Client: My target is a CHK kinase-like domain-containing protein from Diploscapter pachys. The site spans several helices and loops, mixing hydrophobic patches with charged residues.

The target sequence is: MNGFIIMDYIESDDFSICDNITFDELKQVLKALVEYSTIGEKIDENTSKKFRSKLYSKMMENMVHEDAKKMAVEGTRSFDSGSLSDIIDDYEHVYMEAMTLDKIKQFDSLFANLEMKEVLIHGDLWSTNLMWKRDENGHLQLKAIVDYQFAHFNSPALDITRLIISTMSGKDRRLHYDEIIKTYHDYIVEAFGEKPVPFTLDQVERMKNLTVH

The starting minibinder, of 92 residues, is: MKEKMFKFAAELFDAIERGEVDKEEIAERVDRFIDENDLDRKEIKTLLFLLSIVYYGSFLGEEKRDALRRFLSSGDFDFARFMNFVIYLLSS

Structure prediction before any mutation:
């Protein structure tokens, strides 16, 4: 029973879901993701085929759970004296339509439409799965990426989109988006060396459509 | 205006946690906030998103309630960050 030993040895500072990181700090995660992808390229085709799955809809199932949808609507009705009834009806209708498994599965099509070669990804890459420690100058140093239970072969957009949205403010995300994408692609090119890169910069740039709306 | 909505939501969440308001008082405060700030229909929808997590947050454990307080203190509404936070609140 040794699954917890690794977690016990990793010293990290507190980092909240609401905390933000800088672009320089984000680069550390991008580098780690690229290195993880190169490990995936060493896995033979027959093995990697078995792990090509659409797990995004599984990660989002809680948003479509009937209890969660009911509570979101009941919450707004609980605060209404009656004057907001038509706006709440619109809200309920939109929420019930938007939060179906069919709508969430449409993201799988959006990822496929990027036409990027599938690579090994973390599968649940958001701020709570990053462990950081501040150095002497106060800068965050990435110490671990944890919770690989959803690792599989898919579009890297799944990891990168979740990472950016969960770790950067909307303002910083929009300010640095082009640099983030170019940096990720530069790391891919560097890591693959003489081997053909799995996707073009243009393909990676199309991920903007998933994060900006 | 978004800063005012976040501040209102945060104060309401604190009042609910302290047991200082009942359902009728909450509805009155919401009506007053909308009227005093002349919120249009789009702004009212944003407010309703914030209020839904205030309500839902009242049923969560201490860790997530603290995260909700931090989120409401931010004053910066980005829909993508909001939806990511909702996913966090709903996670086990």
């Amino acid at each position: 029973m040794n699954g917890f030993i690794i977690m016990d040895y990793i010293e990290s500072d507190d980092f909240s879901i609401c905390d933000n990181i800088t672009f320089d700090e984000l680069k550390q995660v991008l580098k780690a993701l690229v290195e993880y992808s190169t490990i995936g390229e060493k896995i033979d085709e027959n093995t990697s085929k078995k792990f090509r799955s659409k797990l995004y809809s599984k990660m989002m199932e809680n948003m479509v759970h009937e209890d969660a949808k009911k509570m979101a609507v009941e919450g707004t009705r609980s605060f209404d004296s009656g004057s907001l009834s038509d706006i709440i009806d619109d809200y309920e209708h939109v929420y019930m339509e938007a939060m179906t498994l069919d709508k969430i599965k449409q993201f799988d099509s959006l990822f496929a439409n990027l036409e990027m070669k599938e690579v090994l990804i973390h599968g649940d890459l958001w701020s709570t799965n990053l462990m950081w420690k501040r150095d002497e100058n106060g800068h965050l140093q990435l110490k671990a990426i944890v919770d690989y239970q959803f690792a599989h072969f898919n579009s890297p957009a799944l990891d990168i989109t979740r990472l950016i949205i969960s770790t950067m403010s909307g303002k910083d995300r929009r300010l640095h988006y082009d640099e983030i994408i170019k940096t990720y692609h530069d790391y891919i090119v560097e890591a693959f060396g003489e081997k053909p890169v799995p996707f073009t910069l243009d393909q990676v740039e199309r991920m903007k459509n998933l994060t900006v709306h | 205006m978004k800063e005012k909505m976040f501040k209102f939501a945060a104060e309401l969440f604190d009042a609910i946690e302290r047991g200082e308001v009942d359902k009728e008082e909450i509805a009155e405060r919401v009506d007053r906030f909308i009227d005093e700030n002349d919120l249009d229909r789009k702004e009212i929808k944003t407010l309703l998103f914030l209020l839904s997590i205030v309500y839902y947050g009242s049923f969560l454990g201490e860790e997530k309630r603290d995260a909700l307080r931090r989120f409401l203190s931010s004053g910066d509404f980005d829909f993508a960050r909001f939806m990511n936070f909702v996913i966090y609140l709903l996670s086990s």

Consultant: Structures and outcomes here are computed, not measured, so every verdict on binding is a prediction from a modeled interface. Each trial changes the parent, meaning the best binder so far, and is compared with it.

Client: The first trial is p.Arg41Glu + p.Leu51Asp + p.Ala80Arg + p.Asn84Lys. Binder Arg41 forms salt bridges with target Asp86 and Asp90, Leu51 touches target Phe79, and Ala80 and Asn84 meet target Ile165. What happens?

Consultant: The calculation disfavors it, and no reliable pose emerges. Glutamate probably repels the target's aspartates, while the other changes put charges against hydrophobic surfaces, where shedding water is costly.

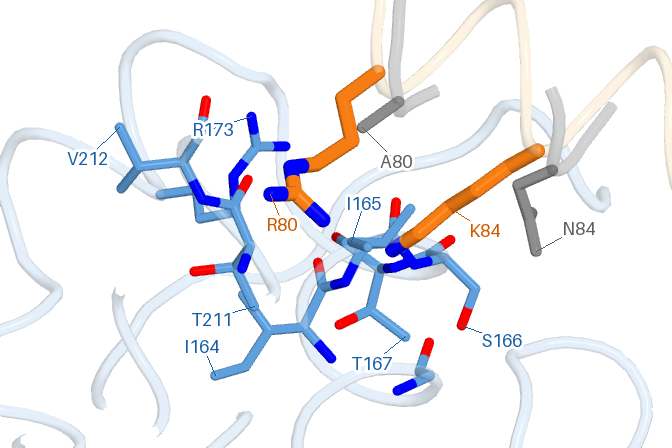
Binder p.Ala80Arg + p.Asn84Lys overlaid on the parent's pose, with old side chains gray, new ones orange, and target residues, including Ile165 and Ser166, blue. In every panel, a dashed line is a polar contact in that particular model; some don't hold up in repeat predictions, and the text doesn't count them.

Client: What about p.Val30Tyr + p.Asp78Asn? Binder Val30 grazes target Phe79 and Leu84, and loop residue Asp78 pairs with target Arg173 and Arg174.

Consultant: The predicted effect is negative, with the binder's placement uncertain. Asparagine lacks the charge that suits those arginines, and tyrosine may crowd helix 2. Either could be responsible.

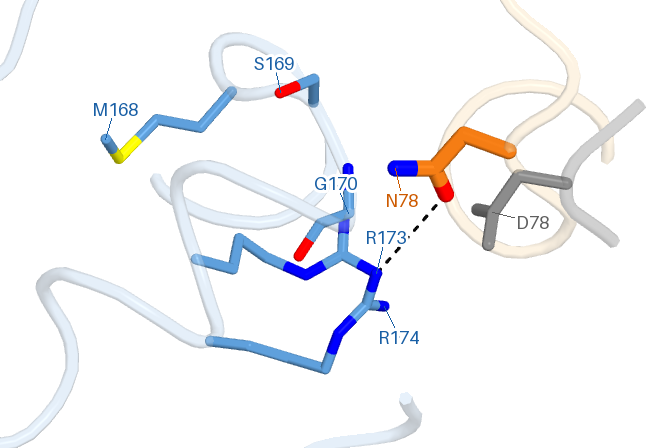
Binder p.Asp78Asn beside target Gly170, Arg173 and Arg174.

Client: And p.Ser52Tyr + p.Tyr88Asp? Binder Ser52 sits against target Ala72, and Tyr88 against target Ile17, Trp126 and Thr128.

Consultant: This pair is predicted to be deleterious. No dependable pose shows why, but tyrosine may be too large for the serine's space, and aspartate gives up a broad aromatic packing surface.

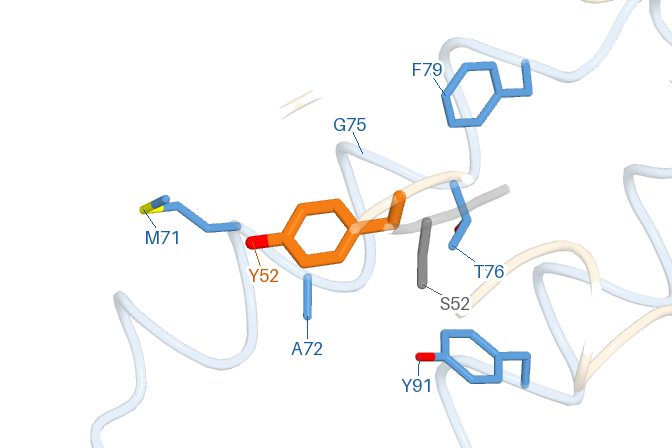
Binder p.Ser52Tyr among target Ala72, Gly75 and Tyr91.

Client: How does p.Asp22Thr + p.Ala80Pro + p.Leu90Met fare? Binder Asp22 has no lasting contact, Ala80 touches target Ile165, and Leu90 touches target Ala68.

Consultant: It is predicted to be neutral, so the starting design remains the parent. Proline and methionine keep the same partners and threonine finds none, which may be why little shifts.

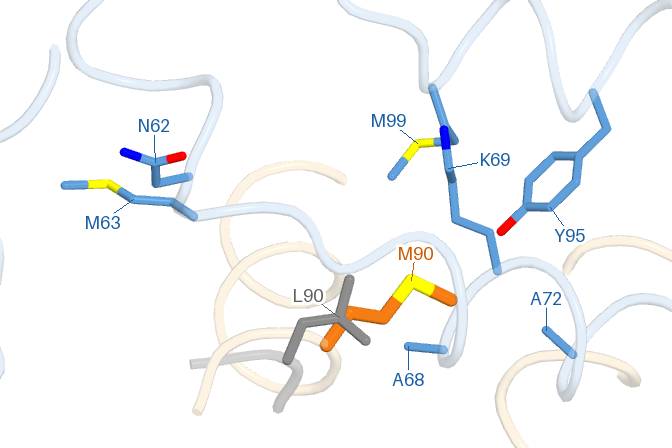
Binder p.Leu90Met near target Ala68 and Lys69.

Client: Next is p.Tyr55Trp + p.Ile87Glu + p.Leu90Phe. Binder Tyr55 lies on target Gly75 and Phe79, Ile87 on target Met60, Met63 and Trp126, and Leu90 on target Ala68.

Consultant: The calculation favors this set, which becomes the parent. Trp55 keeps the tyrosine's partners, while Glu87 hydrogen-bonds to target His65 and still touches Trp126. Phe90 covers target His65, Ala68 and Lys69, and its backbone also bonds to that histidine. Larger rings plausibly fill the surface better, though no change is isolated.

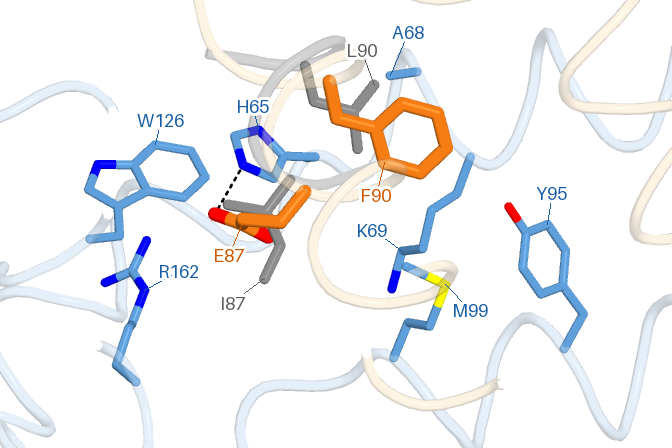
Binder p.Ile87Glu + p.Leu90Phe with target His65, Ala68, Lys69 and Trp126.

Client: What of p.Ala27Gly + p.Arg81Lys? Binder Ala27 touches target Phe79 and Ser81. Arg81 hydrogen-bonds to target Asn20 and the backbone of Ile17, Ile165 and Met168.

Consultant: The prediction is essentially unchanged, and the parent stays. Glycine only brushes target Phe79, while lysine keeps most of the hydrogen bonds, trading target Ile17 for Ser166. Another long, positive donor seems able to serve here.

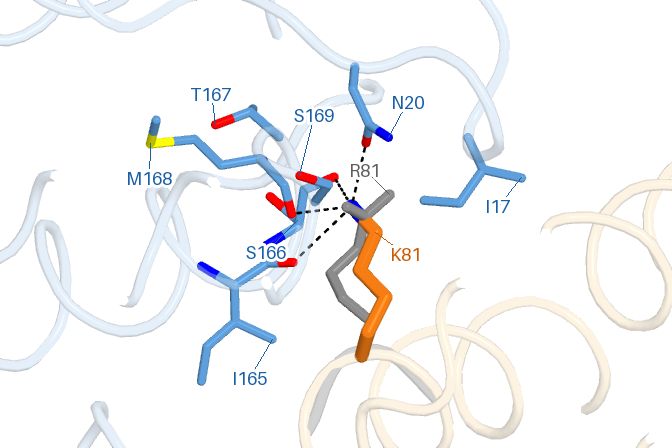
Binder p.Arg81Lys among target Asn20, Ile165, Ser166 and Met168.

Client: Consider p.Lys23Arg + p.Glu63Arg + p.Ala67Glu. Binder Lys23 skims target Ser78. In helix 4, Glu63 has no stable partner and Ala67 lightly touches target Ile17 and Cys18.

Consultant: The predicted effect is positive, and all three carry forward. Arg23 settles against target Ser78, Arg63 forms a salt bridge with target Asp14, and Glu67 hydrogen-bonds to target Ser16 while contacting Ile17 and Cys18. Helix 4 now appears to complement this polar target loop better.

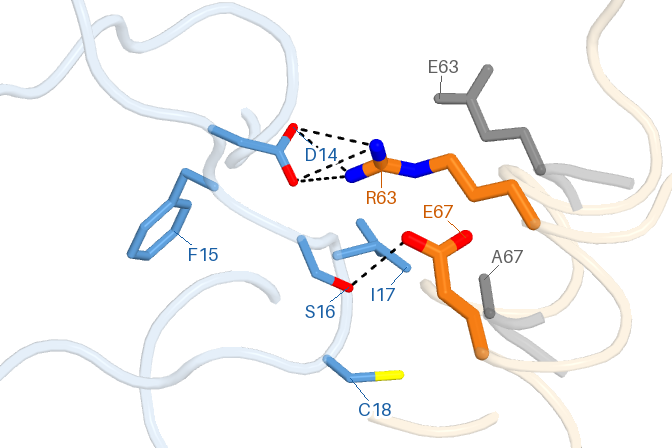
Binder p.Glu63Arg + p.Ala67Glu along target Asp14 through Cys18.

Client: What about p.Asp31Tyr + p.Ser52Leu? Binder Asp31 hydrogen-bonds to target Ser81, while Ser52 touches target Ala72 and bonds to Tyr91.

Consultant: It is strongly disfavored by the calculation, leaving no trustworthy pose. Leucine cannot make the serine's hydrogen bond and, like tyrosine earlier, may not fit. This trial alone cannot separate that from the change at position 31.

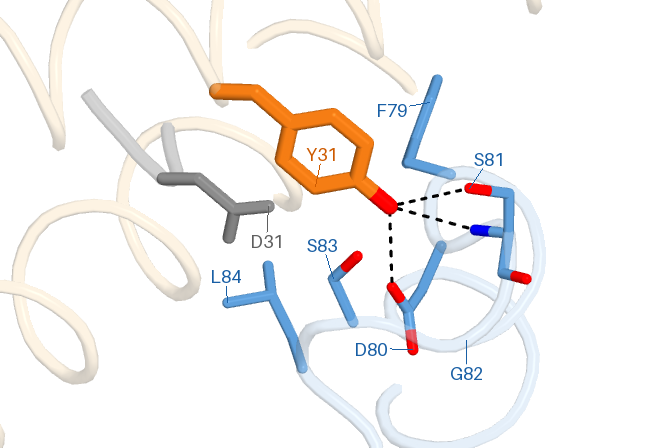
Binder p.Asp31Tyr near target Asp80, Ser81 and Leu84.

Client: And p.Phe85Arg + p.Glu87Asp + p.Tyr88Phe, in helix 5? Binder Phe85 touches target Ile17, Glu87 meets target Trp126 and now pairs with Arg162, and Tyr88 contacts target Ile17, Trp126 and Thr128.

Consultant: The predicted effect is strongly negative, and the binder cannot be placed with confidence. Possible causes are a charge against target Ile17, an acid too short to reach target Arg162, and the missing tyrosine hydroxyl.

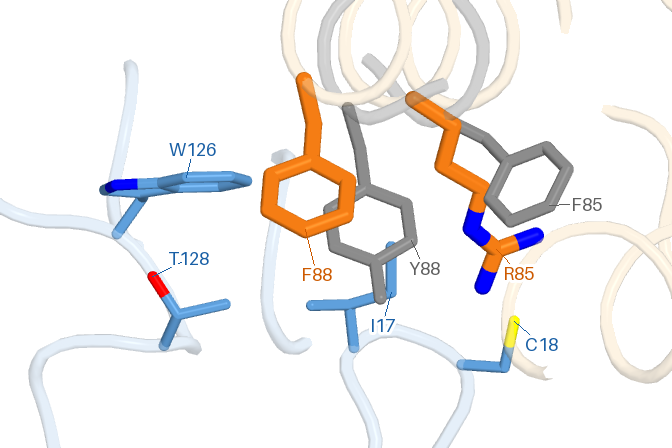
Binder p.Phe85Arg + p.Tyr88Phe with target Ile17, Cys18, Trp126 and Thr128.

Client: How about p.Ala80Leu + p.Asn84Thr? Binder Ala80 rests on target Ile165, and Asn84 on target Trp126 and Ser166.

Consultant: The pair is predicted to be beneficial and joins the parent. Leu80 keeps target Ile165 and extends to Thr211, while Thr84 retains the asparagine's partners. Extra nonpolar surface probably fills this region more fully, although either change could contribute.

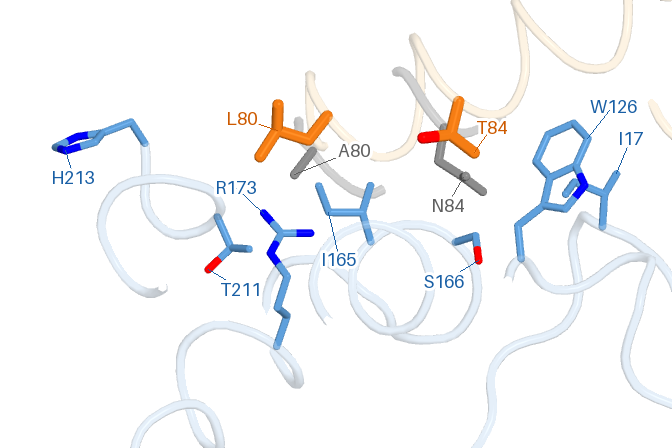
Binder p.Ala80Leu + p.Asn84Thr with target Trp126, Ile165, Ser166 and Thr211.

Client: Next is p.Asp31Tyr + p.Glu67Ile. Binder Asp31 hydrogen-bonds to target Ser81, and Glu67 to target Ser16.

Consultant: The calculation has no real preference, so neither is kept. Tyr31 bonds to target Asp80 and Ser81 and touches Leu84. Ile67 contacts target Ser16 without the hydrogen bond. Tyrosine thus seems tolerable at 31, which points to p.Ser52Leu as the likelier cause of that earlier large loss.

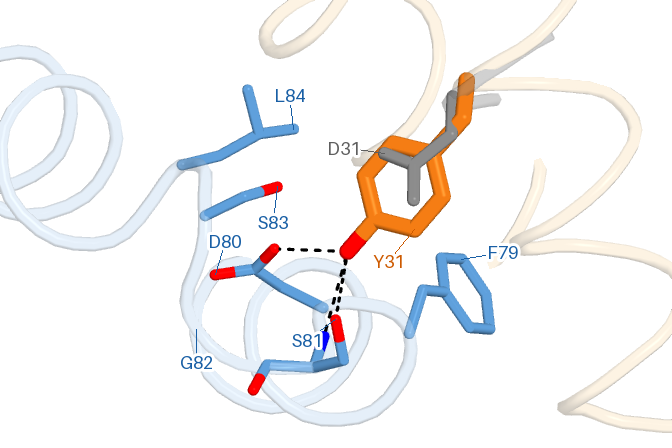
Binder p.Asp31Tyr beside target Phe79 through Leu84.

Client: What does p.Ile26Arg + p.Lys45Phe do? Binder Ile26 touches target Phe79, while Lys45 lies on target Ile87 and forms a salt bridge with Asp90.

Consultant: It is favored by the calculation and becomes the parent. Arg26 still rests on target Phe79 and adds a hydrogen bond to the backbone of Ser78. Phe45 spreads across target Ile87, Asp90, Tyr91 and Val94, and that packing may outweigh the lost salt bridge. Binder Leu12 and Ile16 also reach target Phe79.

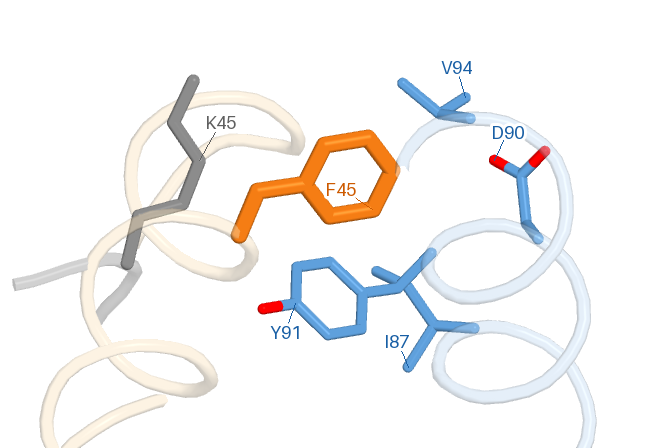
Binder p.Lys45Phe with target Ile87, Asp90, Tyr91 and Val94.

Client: And p.Ala10Gly + p.Thr84Ile? Binder Ala10, in helix 1, has no lasting target contact, and Thr84 touches target Trp126 and Ser166.

Consultant: Together they are predicted to be deleterious. Ile84 adds target Arg162 and Ile165, but binder Phe49, Tyr56 and Arg63 lose contacts elsewhere. Glycine, still without a partner, may destabilize helix 1; the contacts at the changed positions do not explain the decline.

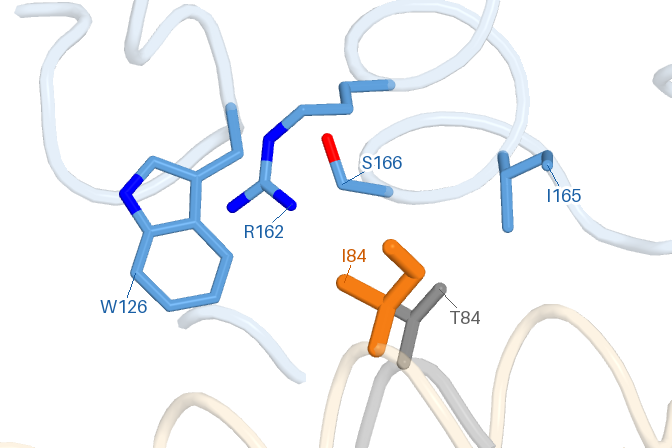
Binder p.Thr84Ile among target Trp126, Arg162, Ile165 and Ser166.

Client: What about p.Phe6Met + p.Arg41Tyr + p.Phe77Asp + p.Thr84Ile? Binder Phe6 and Phe77 lack steady target partners, Arg41 pairs with target Asp90, and Thr84 meets target Trp126 and Ser166.

Consultant: Here the predicted effect is positive, and all four carry forward. Tyr41 lies against target Ile87 and hydrogen-bonds to Asp90, Ile84 again adds target Arg162 and Ile165, and Met6 and Asp77 remain unengaged. Since Ile84 appears in both a gain and a loss, the accompanying changes presumably make the difference.

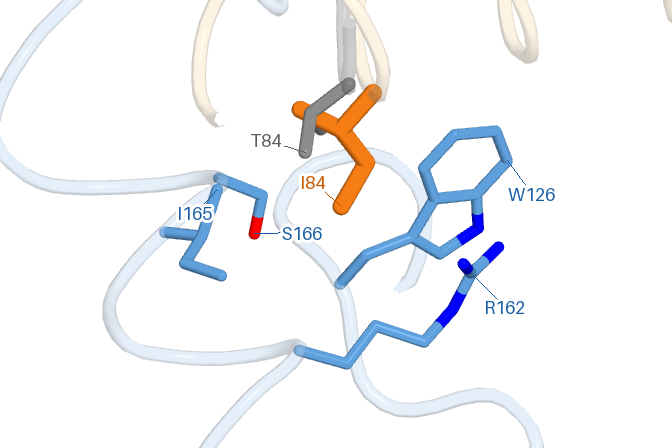
Binder p.Thr84Ile with target Trp126, Arg162, Ile165 and Ser166.

Client: Consider p.Leu12Tyr + p.Glu67Arg + p.Leu80Trp. Binder Leu12 touches target Phe79, Glu67 engages target Ser16 and Cys18, and Leu80 contacts target Ile165, Thr211 and His213.

Consultant: This set is predicted to be severely deleterious. Tyr12 only grazes target Phe79, Arg67 loses target Ser16 and scarcely reaches Cys18, and Trp80 keeps just target Ile165. Each larger residue makes less contact, suggesting a poor fit.

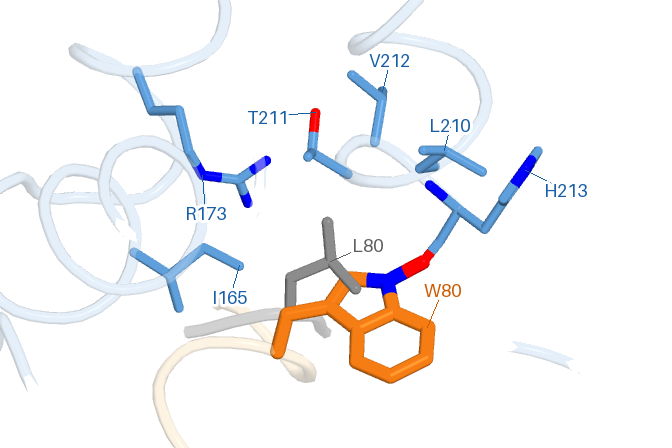
Binder p.Leu80Trp near target Ile165, Thr211 and His213.

Client: How does p.Asp31Thr + p.Arg63His + p.Ser91Leu fare? Binder Asp31 hydrogen-bonds to target Ser81 and Ser83, Arg63 pairs with target Asp14, and Ser91 brushes target His65.

Consultant: The calculation disfavors it. Thr31 keeps only the bond to target Ser83, and neither His63 nor Leu91 holds a target contact. Losing the salt bridge is a plausible cost, since histidine is shorter than arginine and mostly uncharged.

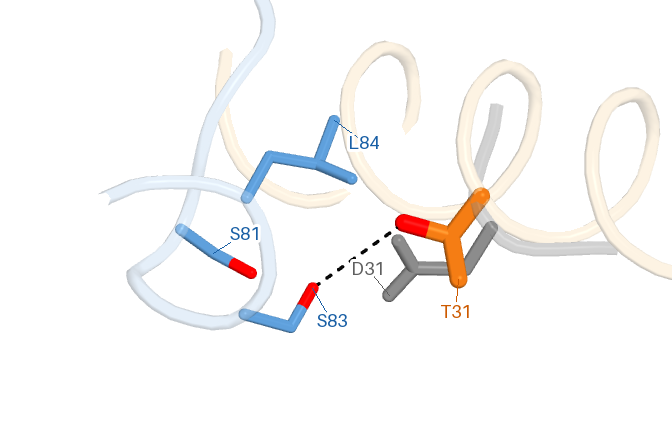
Binder p.Asp31Thr beside target Ser81, Ser83 and Leu84.

Client: Which design is best overall?

Consultant: The parent formed by p.Phe6Met + p.Arg41Tyr + p.Phe77Asp + p.Thr84Ile, which includes every change kept before it. Its predicted binding is far better than the starting design's, and its interface is modeled with confidence.

Its sequence is: MKEKMMKFAAELFDAIERGEVDREERAERVDRFIDENDLDYKEIFTLLFLLSIVWYGSFLGERKRDELRRFLSSGDDDFLRFMIFVEYLFSS

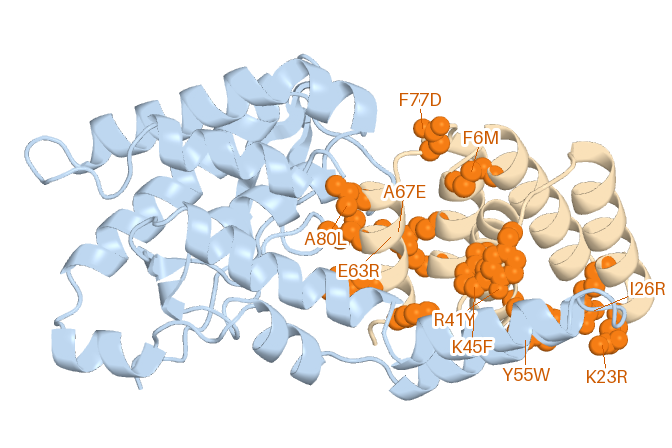
The final complex, with the target pale blue, the binder pale orange, and side chains that differ from the start as orange spheres.

Client: What does this target want from a binder?

Consultant: The predictions favor broad hydrophobic packing with well-matched polar partners, though grouped changes leave individual contributions uncertain. Binder Leu12, Ile16, Leu51, Trp55 and Arg26 surround target Phe79. Binder Tyr41, Phe45, Leu48 and Phe49 cover the target surface from Ile87 to Tyr95. In helix 5, the favored design has medium aliphatic residues at 80 and 84 against target Ile165, aromatics at 85 and 88 against target Ile17, and phenylalanine at 90 over target Ala68.

For polar contacts, the predictions favor an acid at binder 78 facing target Arg173 and Arg174, glutamate at 87 facing target Arg162, arginine at 63 facing target Asp14, and arginine or lysine at 81 bonding to the target backbone. Binder position 52 appears to need something small, like serine. The calculation disfavors sets that enlarge it, put charges at binder 51, 80, 84, 85 or 88, remove the salt bridges at 63 or 78, or bring bulky rings to 12 and 80.